An exposed β-strand flanked by nonpolar side chains poses a double chemical problem. Its backbone needs hydrogen-bond partners in place of water, while the surface around it needs side chains of complementary shape. The site considered here is of this kind, and it lies on a precorrin-2 dehydrogenase/sirohydrochlorin ferrochelatase family protein from Thiomicrorhabdus chilensis.

The target sequence, which may be one domain of the protein, is: MEHLPILVNLKGKHCLVVGGGEEAANKADLLIRAGAILTVIAPHMSEAMRKHLSAGHIVWDIEQFSAEAMSHVPRPCFVVSVAENASINRAVARYCQQHHILVSLLGEREQSNFLFFNED

The starting design, a 69-residue minibinder, is: SNEDDDGEVVALLVVIGKNGQVYPIFVEFNINGDDEEIEFDESFEAFDDETKAEIKEFMKEVKKALKNQ

Folding the sequences together gives this model.
């Protein structure tokens, strides 16, 4: 086949979630269960995400995502963006593309979650 | 075995396409469970049936390898 699958070990690796809603909490749960060290950038959190915080499983960076916010966060090996604002998700995608960080975006547009090898 | 790690695995499957596109997919399974119980997140649904079958076969081989550790 034309695809190469690789299983990535996230145990002990730093990961980032952008967004604090219910879907962000679901993705955070998966990352926590995979053993990741997790930071969440969001100005607000749902009750579900607050449960992760109360359990001591995440570090909360209380702000809106920006390139500047990333200067306060250890470089993640994987980012999940589930912000409600599409412009935030695009900003995350651009940052990750520019810095060669693997990213997953929650979206309807079939936009791939990219590591770029070429210049688009 | 551990109470919390009773064969349960949550991991990131990264699928690399021919054009260099990268598709991260969360996968959940139990090392001792049935192959039909391997769960993929919603990103898996973007693939055609042939590719899905190949990914599933890859995961069966990974599960076998982990079981033999």
């Amino acid at each position: 086949m034309e695809h190469l699958p690789i299983l990535v070990n996230l145990k002990g690796k730093h990961c980032l979630v952008v967004g604090g809603g219910e879907e962000a909490a679901n993705k955070a749960d998966l990352l926590i269960r995979a053993g990741a060290i997790l930071t969440v950038i969001a100005p607000h959190m749902s009750e579900a995400m607050r449960k992760h915080l109360s359990a001591g499983h995440i570090v909360w960076d209380i702000e809106q995502f920006s390139a500047e916010a990333m200067s306060h966060v250890p470089r993640p090996c994987f980012v999940v963006s589930v912000a409600e604002n599409a412009s935030i998700n695009r900003a995350v995608a651009r940052y990750c593309q520019q810095h060669h960080i693997l990213v997953s975006l929650l979206g309807e547009r079939e936009q791939s979650n990219f590591l770029f090898f070429n210049e688009d | 075995s551990n109470e919390d790690d009773d064969g349960e695995v949550v991991a990131l499957l990264v699928v690399i396409g021919k054009n260099g596109q990268v598709y991260p997919i969360f996968v959940e399974f139990n090392i001792n469970g049935d192959d039909e119980e391997i769960e993929f997140d919603e990103s898996f649904e973007a693939f055609d049936d042939e590719t899905k079958a190949e990914i599933k076969e890859f995961m069966k081989e990974v599960k076998k390898a982990l079981k033999n550790q």

All structures and binding outcomes described here come from a model that predicts structure, and none is measured experimentally. Each mutant is made from, and compared with, the best design so far, called the parent. Mutations and numbered positions always refer to the binder.

## Mutant 1: position 47

Changing F to Y at position 47 gives a far poorer predicted binder. The parent's F47 sits in a loop and only grazes target H3, yet with an added hydroxyl the model finds no reliable complex. So slight a contact does not explain the loss.

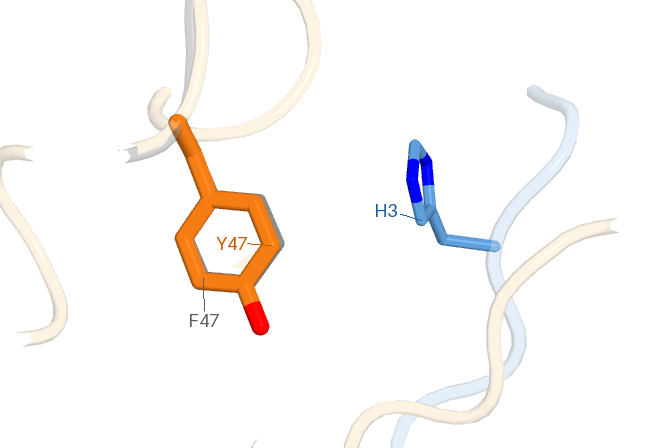
F to Y at position 47, overlaid on the parent's pose, with the old side chain gray, the new one orange and target H3 blue. Only one of the repeated predictions is pictured each time, with dashes for its possible hydrogen bonds; a bond that most other predictions lack is treated as absent in the text.

## Mutant 2: position 24

With P to L at position 24, predicted affinity is lower. P24, in the binder's second strand, rests against target F78 and S104, whereas the mutant has no dependable placement. The compact proline ring may fit a space that leucine cannot.

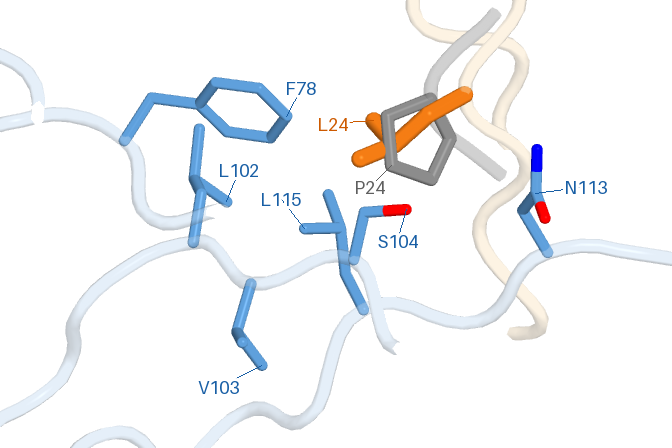
P to L at position 24, near target F78, L102 and S104.

## Mutant 3: position 12

The mutation L to R at position 12 makes the design much less likely to bind, by the model. L12, in the first strand, forms a backbone hydrogen bond with target V8 and packs against target L10 and F78. The mutant cannot be placed with confidence, plausibly because burying a charge among these nonpolar residues is costly.

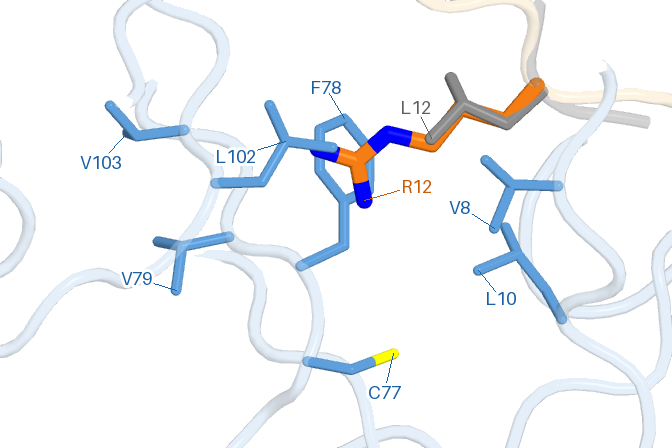
L to R at position 12, overlaid on the parent's pose beside target V8, L10 and F78.

## Mutant 4: position 58

Changing F to Y at position 58 leaves predicted affinity about the same, and the parent is retained. F58, in the second helix, lies against target P5. Tyrosine keeps that contact, reaches target I6 and hydrogen bonds to the backbone of target L7. The new bond may only repay the cost of removing water from the hydroxyl.

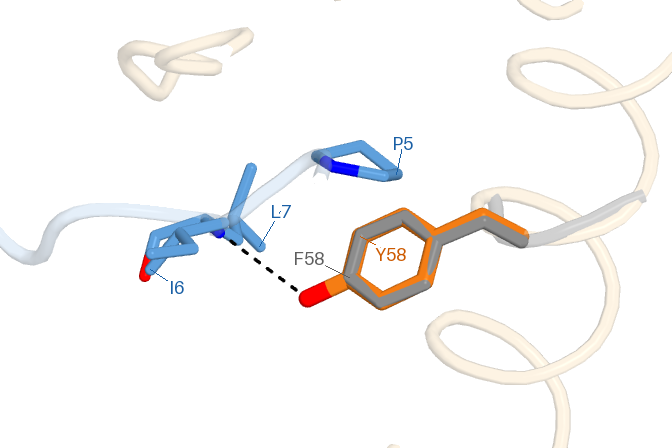
F to Y at position 58, with target P5, I6 and L7.

## Mutant 5: positions 14 and 15

Together, V to L at position 14 and V to I at position 15 give a better predicted binder, which becomes the parent. Both lie in the first strand. L14 preserves the backbone hydrogen bond to target I6 and the contact with target V8, and also reaches target L102. I15 covers target H3 and P5, as valine does.

Nearby, binder I16 gains packing against target I6, while binder K18 loses its backbone hydrogen bond to target E2. Slightly larger aliphatic groups probably fill the interface better, but neither mutation can be credited alone.

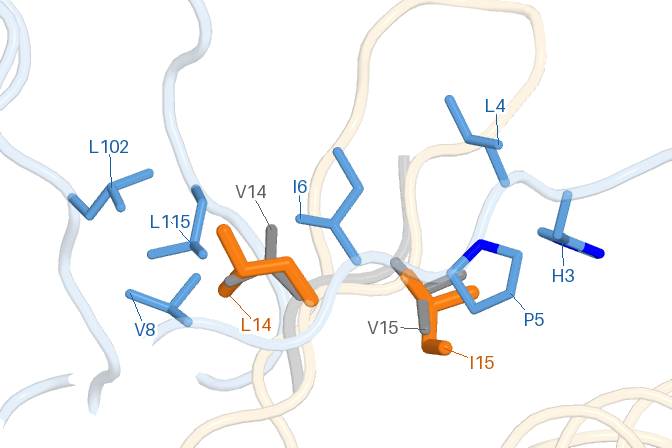
V to L at position 14 and V to I at position 15, with target H3, P5, I6, V8 and L102.

## Mutant 6: position 17

After G to Y at position 17, predicted affinity is far lower. The glycine ends the first strand, brushing target E2 and H3, and its replacement leaves the binding arrangement uncertain. There may be no room for a ring, or the backbone may need a conformation that favors glycine.

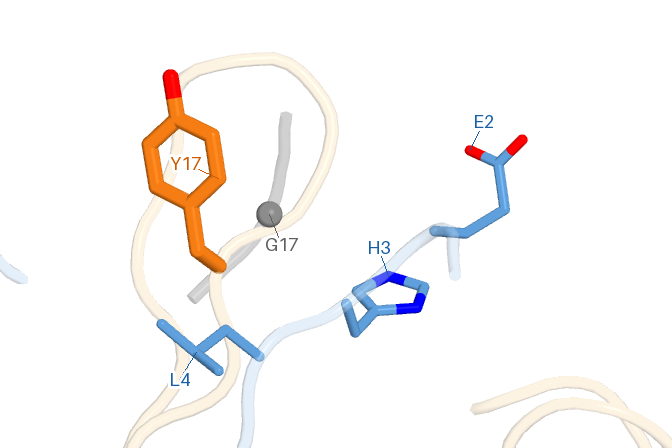
G to Y at position 17, overlaid on the parent's pose near target E2, H3 and L4.

## Mutant 7: positions 42 and 58

Combining E to N at position 42 with F to N at position 58 yields a poorer predicted binder. E42, in the first helix, forms a salt bridge with target K27, although it also lies near the like charge of target E23. N42 makes no lasting contact. N58 still touches target P5 and adds target M1, but offers less nonpolar surface than phenylalanine. Losing the salt bridge, the ring or both could be responsible.

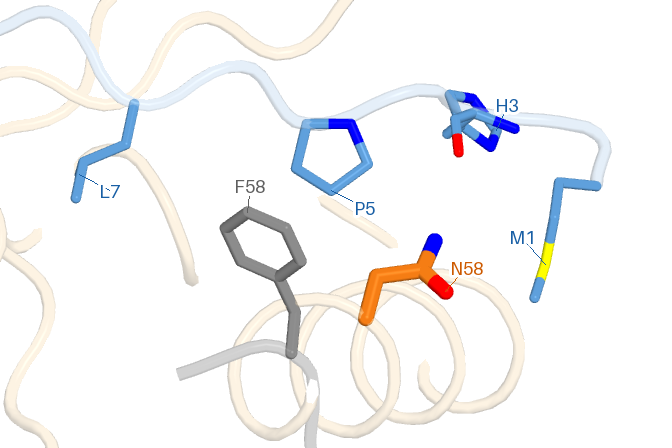
F to N at position 58, with target M1, H3, P5 and L7.

## Mutant 8: positions 22 and 46

With V to E at position 22 and A to V at position 46, the design is more likely to bind, by the model, and both mutations are carried forward. In the second strand, the parent's V22 meets target F117, whereas E22 lies against target L102. In the first helix, V46 reaches target F114, where alanine has no persistent contact. Binder L13 meanwhile loses its packing against target L7. The added nonpolar contact at position 46 may help, though the two mutations are not separated.

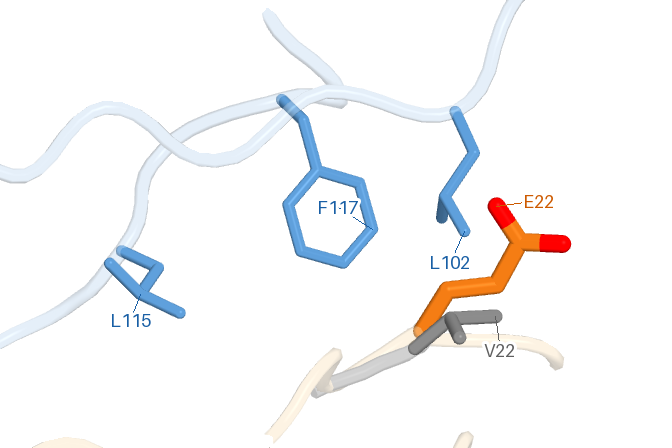
V to E at position 22, with target L102, L115 and F117.

## Mutant 9: positions 13 and 15

The pair L to W at position 13 and I to T at position 15 lowers predicted affinity sharply. In the parent's first strand, L13 skims target P5, I6 and L7, and I15 packs against target H3 and P5. No convincing complex emerges for the mutant. Tryptophan may crowd the paired strands, or threonine may supply too little nonpolar surface.

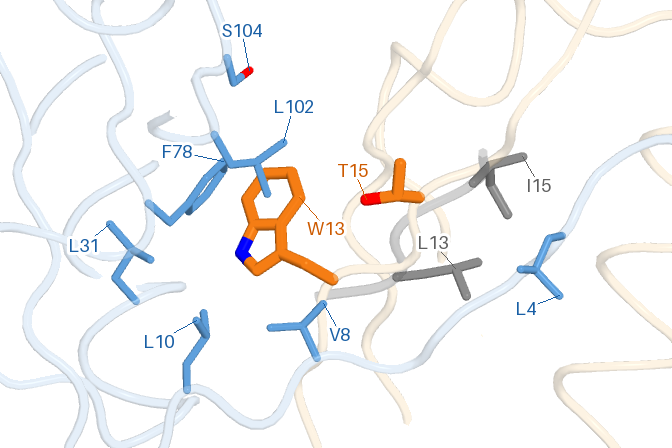
L to W at position 13 and I to T at position 15, overlaid on the parent's pose with target L4, V8, L10 and F78.

## Mutant 10: position 15

On its own, I to Q at position 15 produces a much poorer predicted binder. Isoleucine's packing against target H3 and P5 gives way to an unreliable placement of the whole binder. This suggests that the position needs a nonpolar side chain, perhaps also the β-branching that favors a strand.

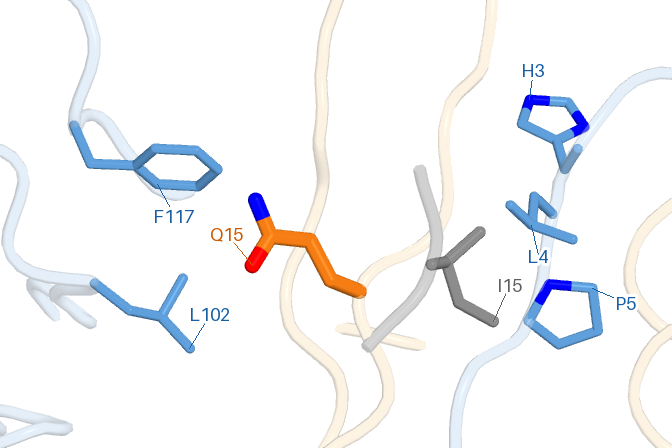
I to Q at position 15, overlaid on the parent's pose near target H3, L4 and P5.

## Mutant 11: positions 14 and 23

When L to F at position 14 accompanies Y to L at position 23, binding is far less likely, by the model. L14 fits against target V8 and L102, while Y23, in the second strand, has no stable target contact. The mutant's contacts cannot be assigned reliably. Phenylalanine may be too bulky, or Y23 may support the binder's own fold.

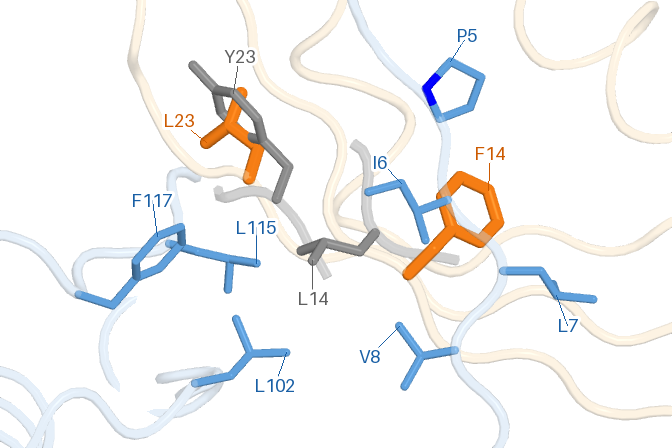
L to F at position 14 and Y to L at position 23, overlaid on the parent's pose with target I6, V8, L102 and F117.

## Mutant 12: position 22

For E to Q at position 22, predicted affinity is essentially unchanged, so the parent keeps glutamate. Both side chains rest on target L102. They are similar in shape, which suggests that the negative charge contributes little here.

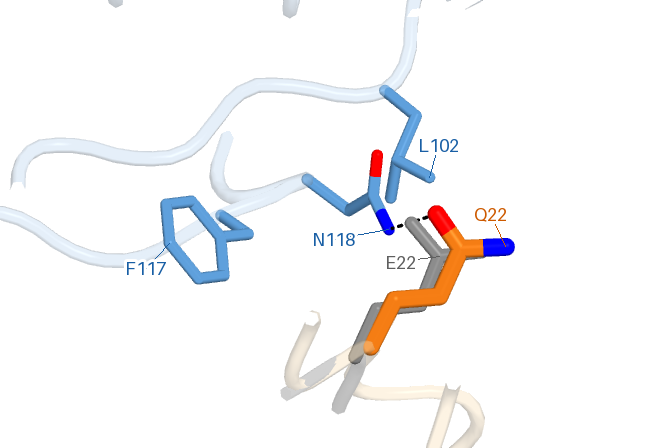
E to Q at position 22, with target L102, F117 and N118.

## Mutant 13: positions 12 and 41

Introducing L to K at position 12 and D to N at position 41 gives far lower predicted affinity. The parent's L12 nestles among target V8, L10 and F78, while its loop residue D41 only just reaches target K27. The mutant has no well-defined complex. By analogy with arginine in mutant 3, the charge at position 12 is the likelier cause, although N41 may contribute.

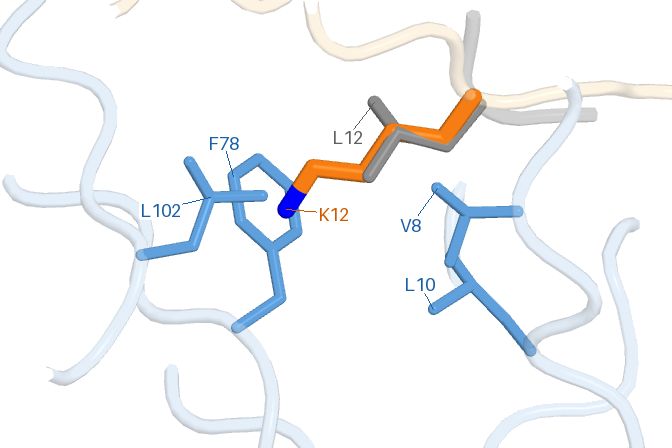
L to K at position 12, overlaid on the parent's pose beside target V8, L10, F78 and L102.

## Mutant 14: positions 15 and 23

A design with I to V at position 15 and Y to K at position 23 is a far poorer predicted binder. I15 contacts target H3 and P5, Y23 has no consistent target partner, and the mutant cannot be positioned reliably. Valine is tolerated at position 15 in the starting design, so suspicion falls on the loss of Y23, as it may in mutant 11. Neither mutant isolates that change, and target contacts do not explain it.

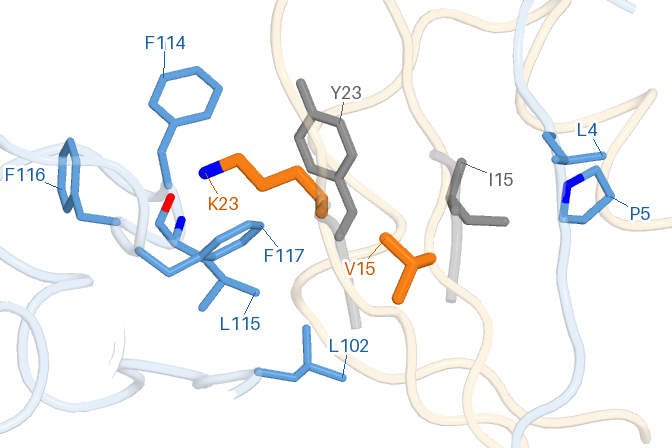
I to V at position 15 and Y to K at position 23, overlaid on the parent's pose with target P5, L102 and F117.

## Mutant 15: positions 21 and 34

With Q to A at position 21 and D to P at position 34, the design is about as likely to bind as the parent, by the model, and neither mutation is kept. Position 21 is in the second strand and position 34 in a loop. Neither engages the target steadily before or after, which may explain the tolerance.

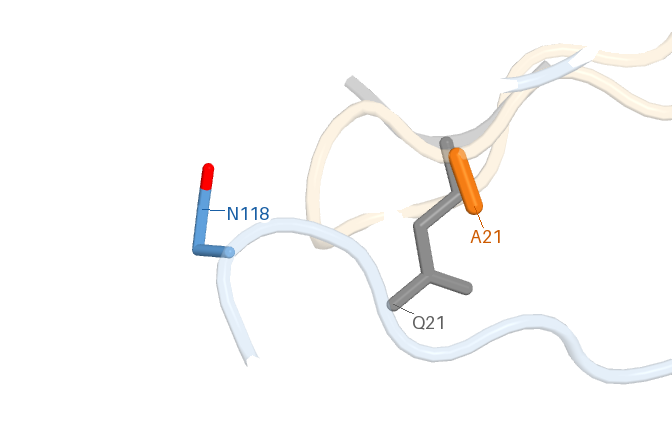
Q to A at position 21, with target N118.

## Mutant 16: positions 43 and 47

Pairing S to D at position 43 with F to Q at position 47 makes predicted affinity much lower. S43, in the first helix, lightly touches target L106, and F47 grazes target H3. These marginal contacts do not account for the lack of a credible mutant complex. Considered with mutant 1, the result hints at a structural role for F47, though the new charge could also matter.

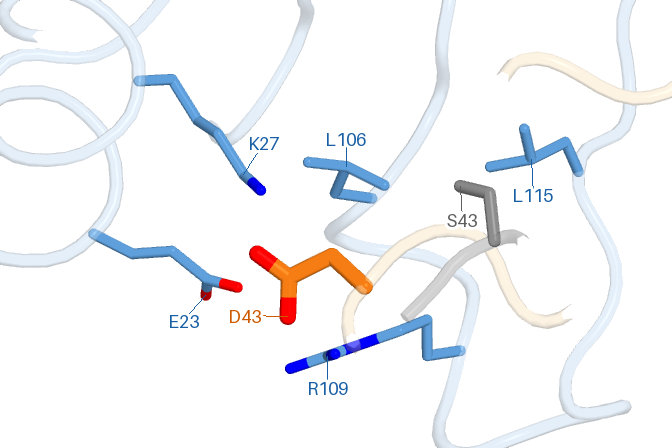
S to D at position 43, overlaid on the parent's pose near target E23, K27, L106 and R109.

## Mutant 17: position 11

Changing A to V at position 11 gives higher predicted affinity, and this mutant becomes the parent. Both residues pack against target L7 from the first strand, and binder L13 now settles against target P5. Valine offers more nonpolar surface and a stronger preference for strands, either of which could help.

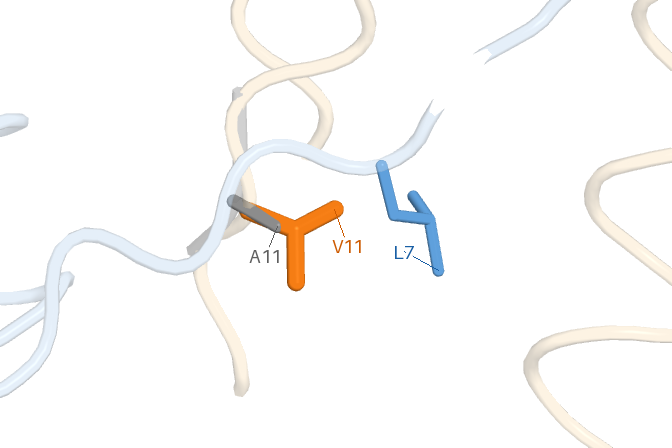
A to V at position 11, with target L7.

## Mutant 18: positions 12 and 13

The mutations L to I at position 12 and L to A at position 13 leave the design much less likely to bind, by the model. In the parent, L12 meets target V8, L10 and F78, and L13 meets target P5. The mutant's placement is uncertain even though both positions remain nonpolar. Altered branching at position 12 or lost volume at position 13 may spoil the fit.

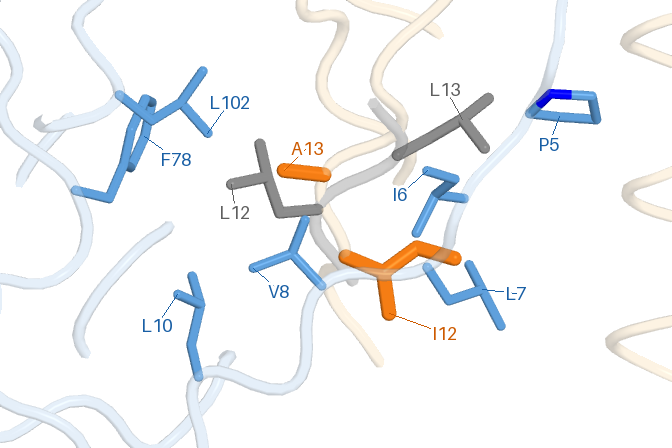
L to I at position 12 and L to A at position 13, overlaid on the parent's pose with target P5, V8, L10 and F78.

## Mutant 19: position 3

The mutation E to V at position 3 gives a better predicted binder and is kept. Neither residue at this loop position makes a sustained contact with the target, so the interface does not explain the gain.

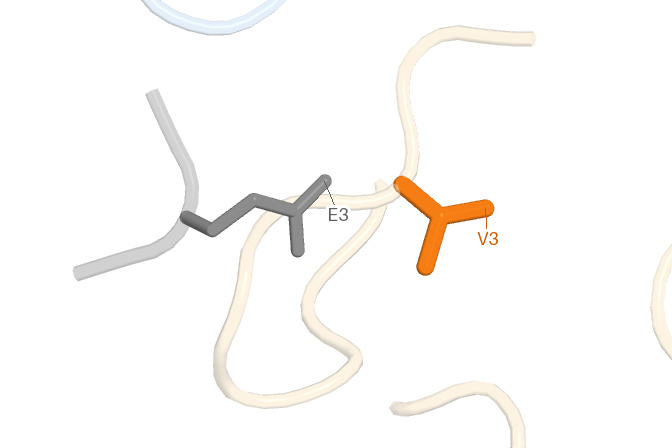
E to V at position 3, with the parent overlaid on the mutant's pose and no target residue close enough to draw.

## What the target asks of a binder

Mutant 19 is the best design overall, with far higher predicted affinity than the starting design and a confidently modelled interface. It carries E to V at position 3, A to V at position 11, V to L at position 14, V to I at position 15, V to E at position 22 and A to V at position 46.

Its sequence is: SNVDDDGEVVVLLLIIGKNGQEYPIFVEFNINGDDEEIEFDESFEVFDDETKAEIKEFMKEVKKALKNQ

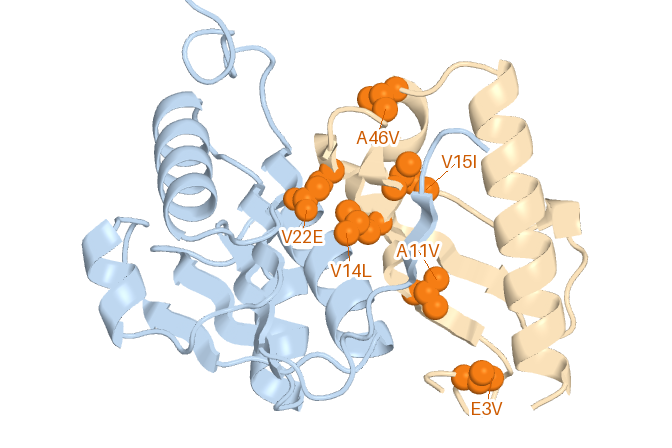
The whole final complex, with the target pale blue, the binder pale orange and side chains that differ from the start as orange spheres.

The predictions favor a binder strand whose backbone at positions 12, 14 and 16 pairs with target V8, I6 and L4. Its side chains are best aliphatic and closely fitted: valine at position 11 against target L7, leucine at 12 against target L10 and F78, leucine at 14 against target V8 and L102, and isoleucine at 15 against target H3 and P5.

Around this strand, the model prefers proline to leucine at position 24, accepts glutamate or glutamine at 22, and accepts phenylalanine or tyrosine at 58. Binder V10 and F26 cover the nonpolar patch around target L30, while acidic residues at positions 28, 41 and 42 pair with target R33 or K27, although none of these is tested alone.

The predictions disfavor positive charge at position 12, a polar side chain at 15 and a large ring in place of binder G17. Paired mutations also suggest caution with aromatic bulk at positions 13 and 14, and with reshaping or trimming the leucines at 12 and 13. Binder F47 and, less certainly, Y23 are best preserved, despite having little direct contact with the target.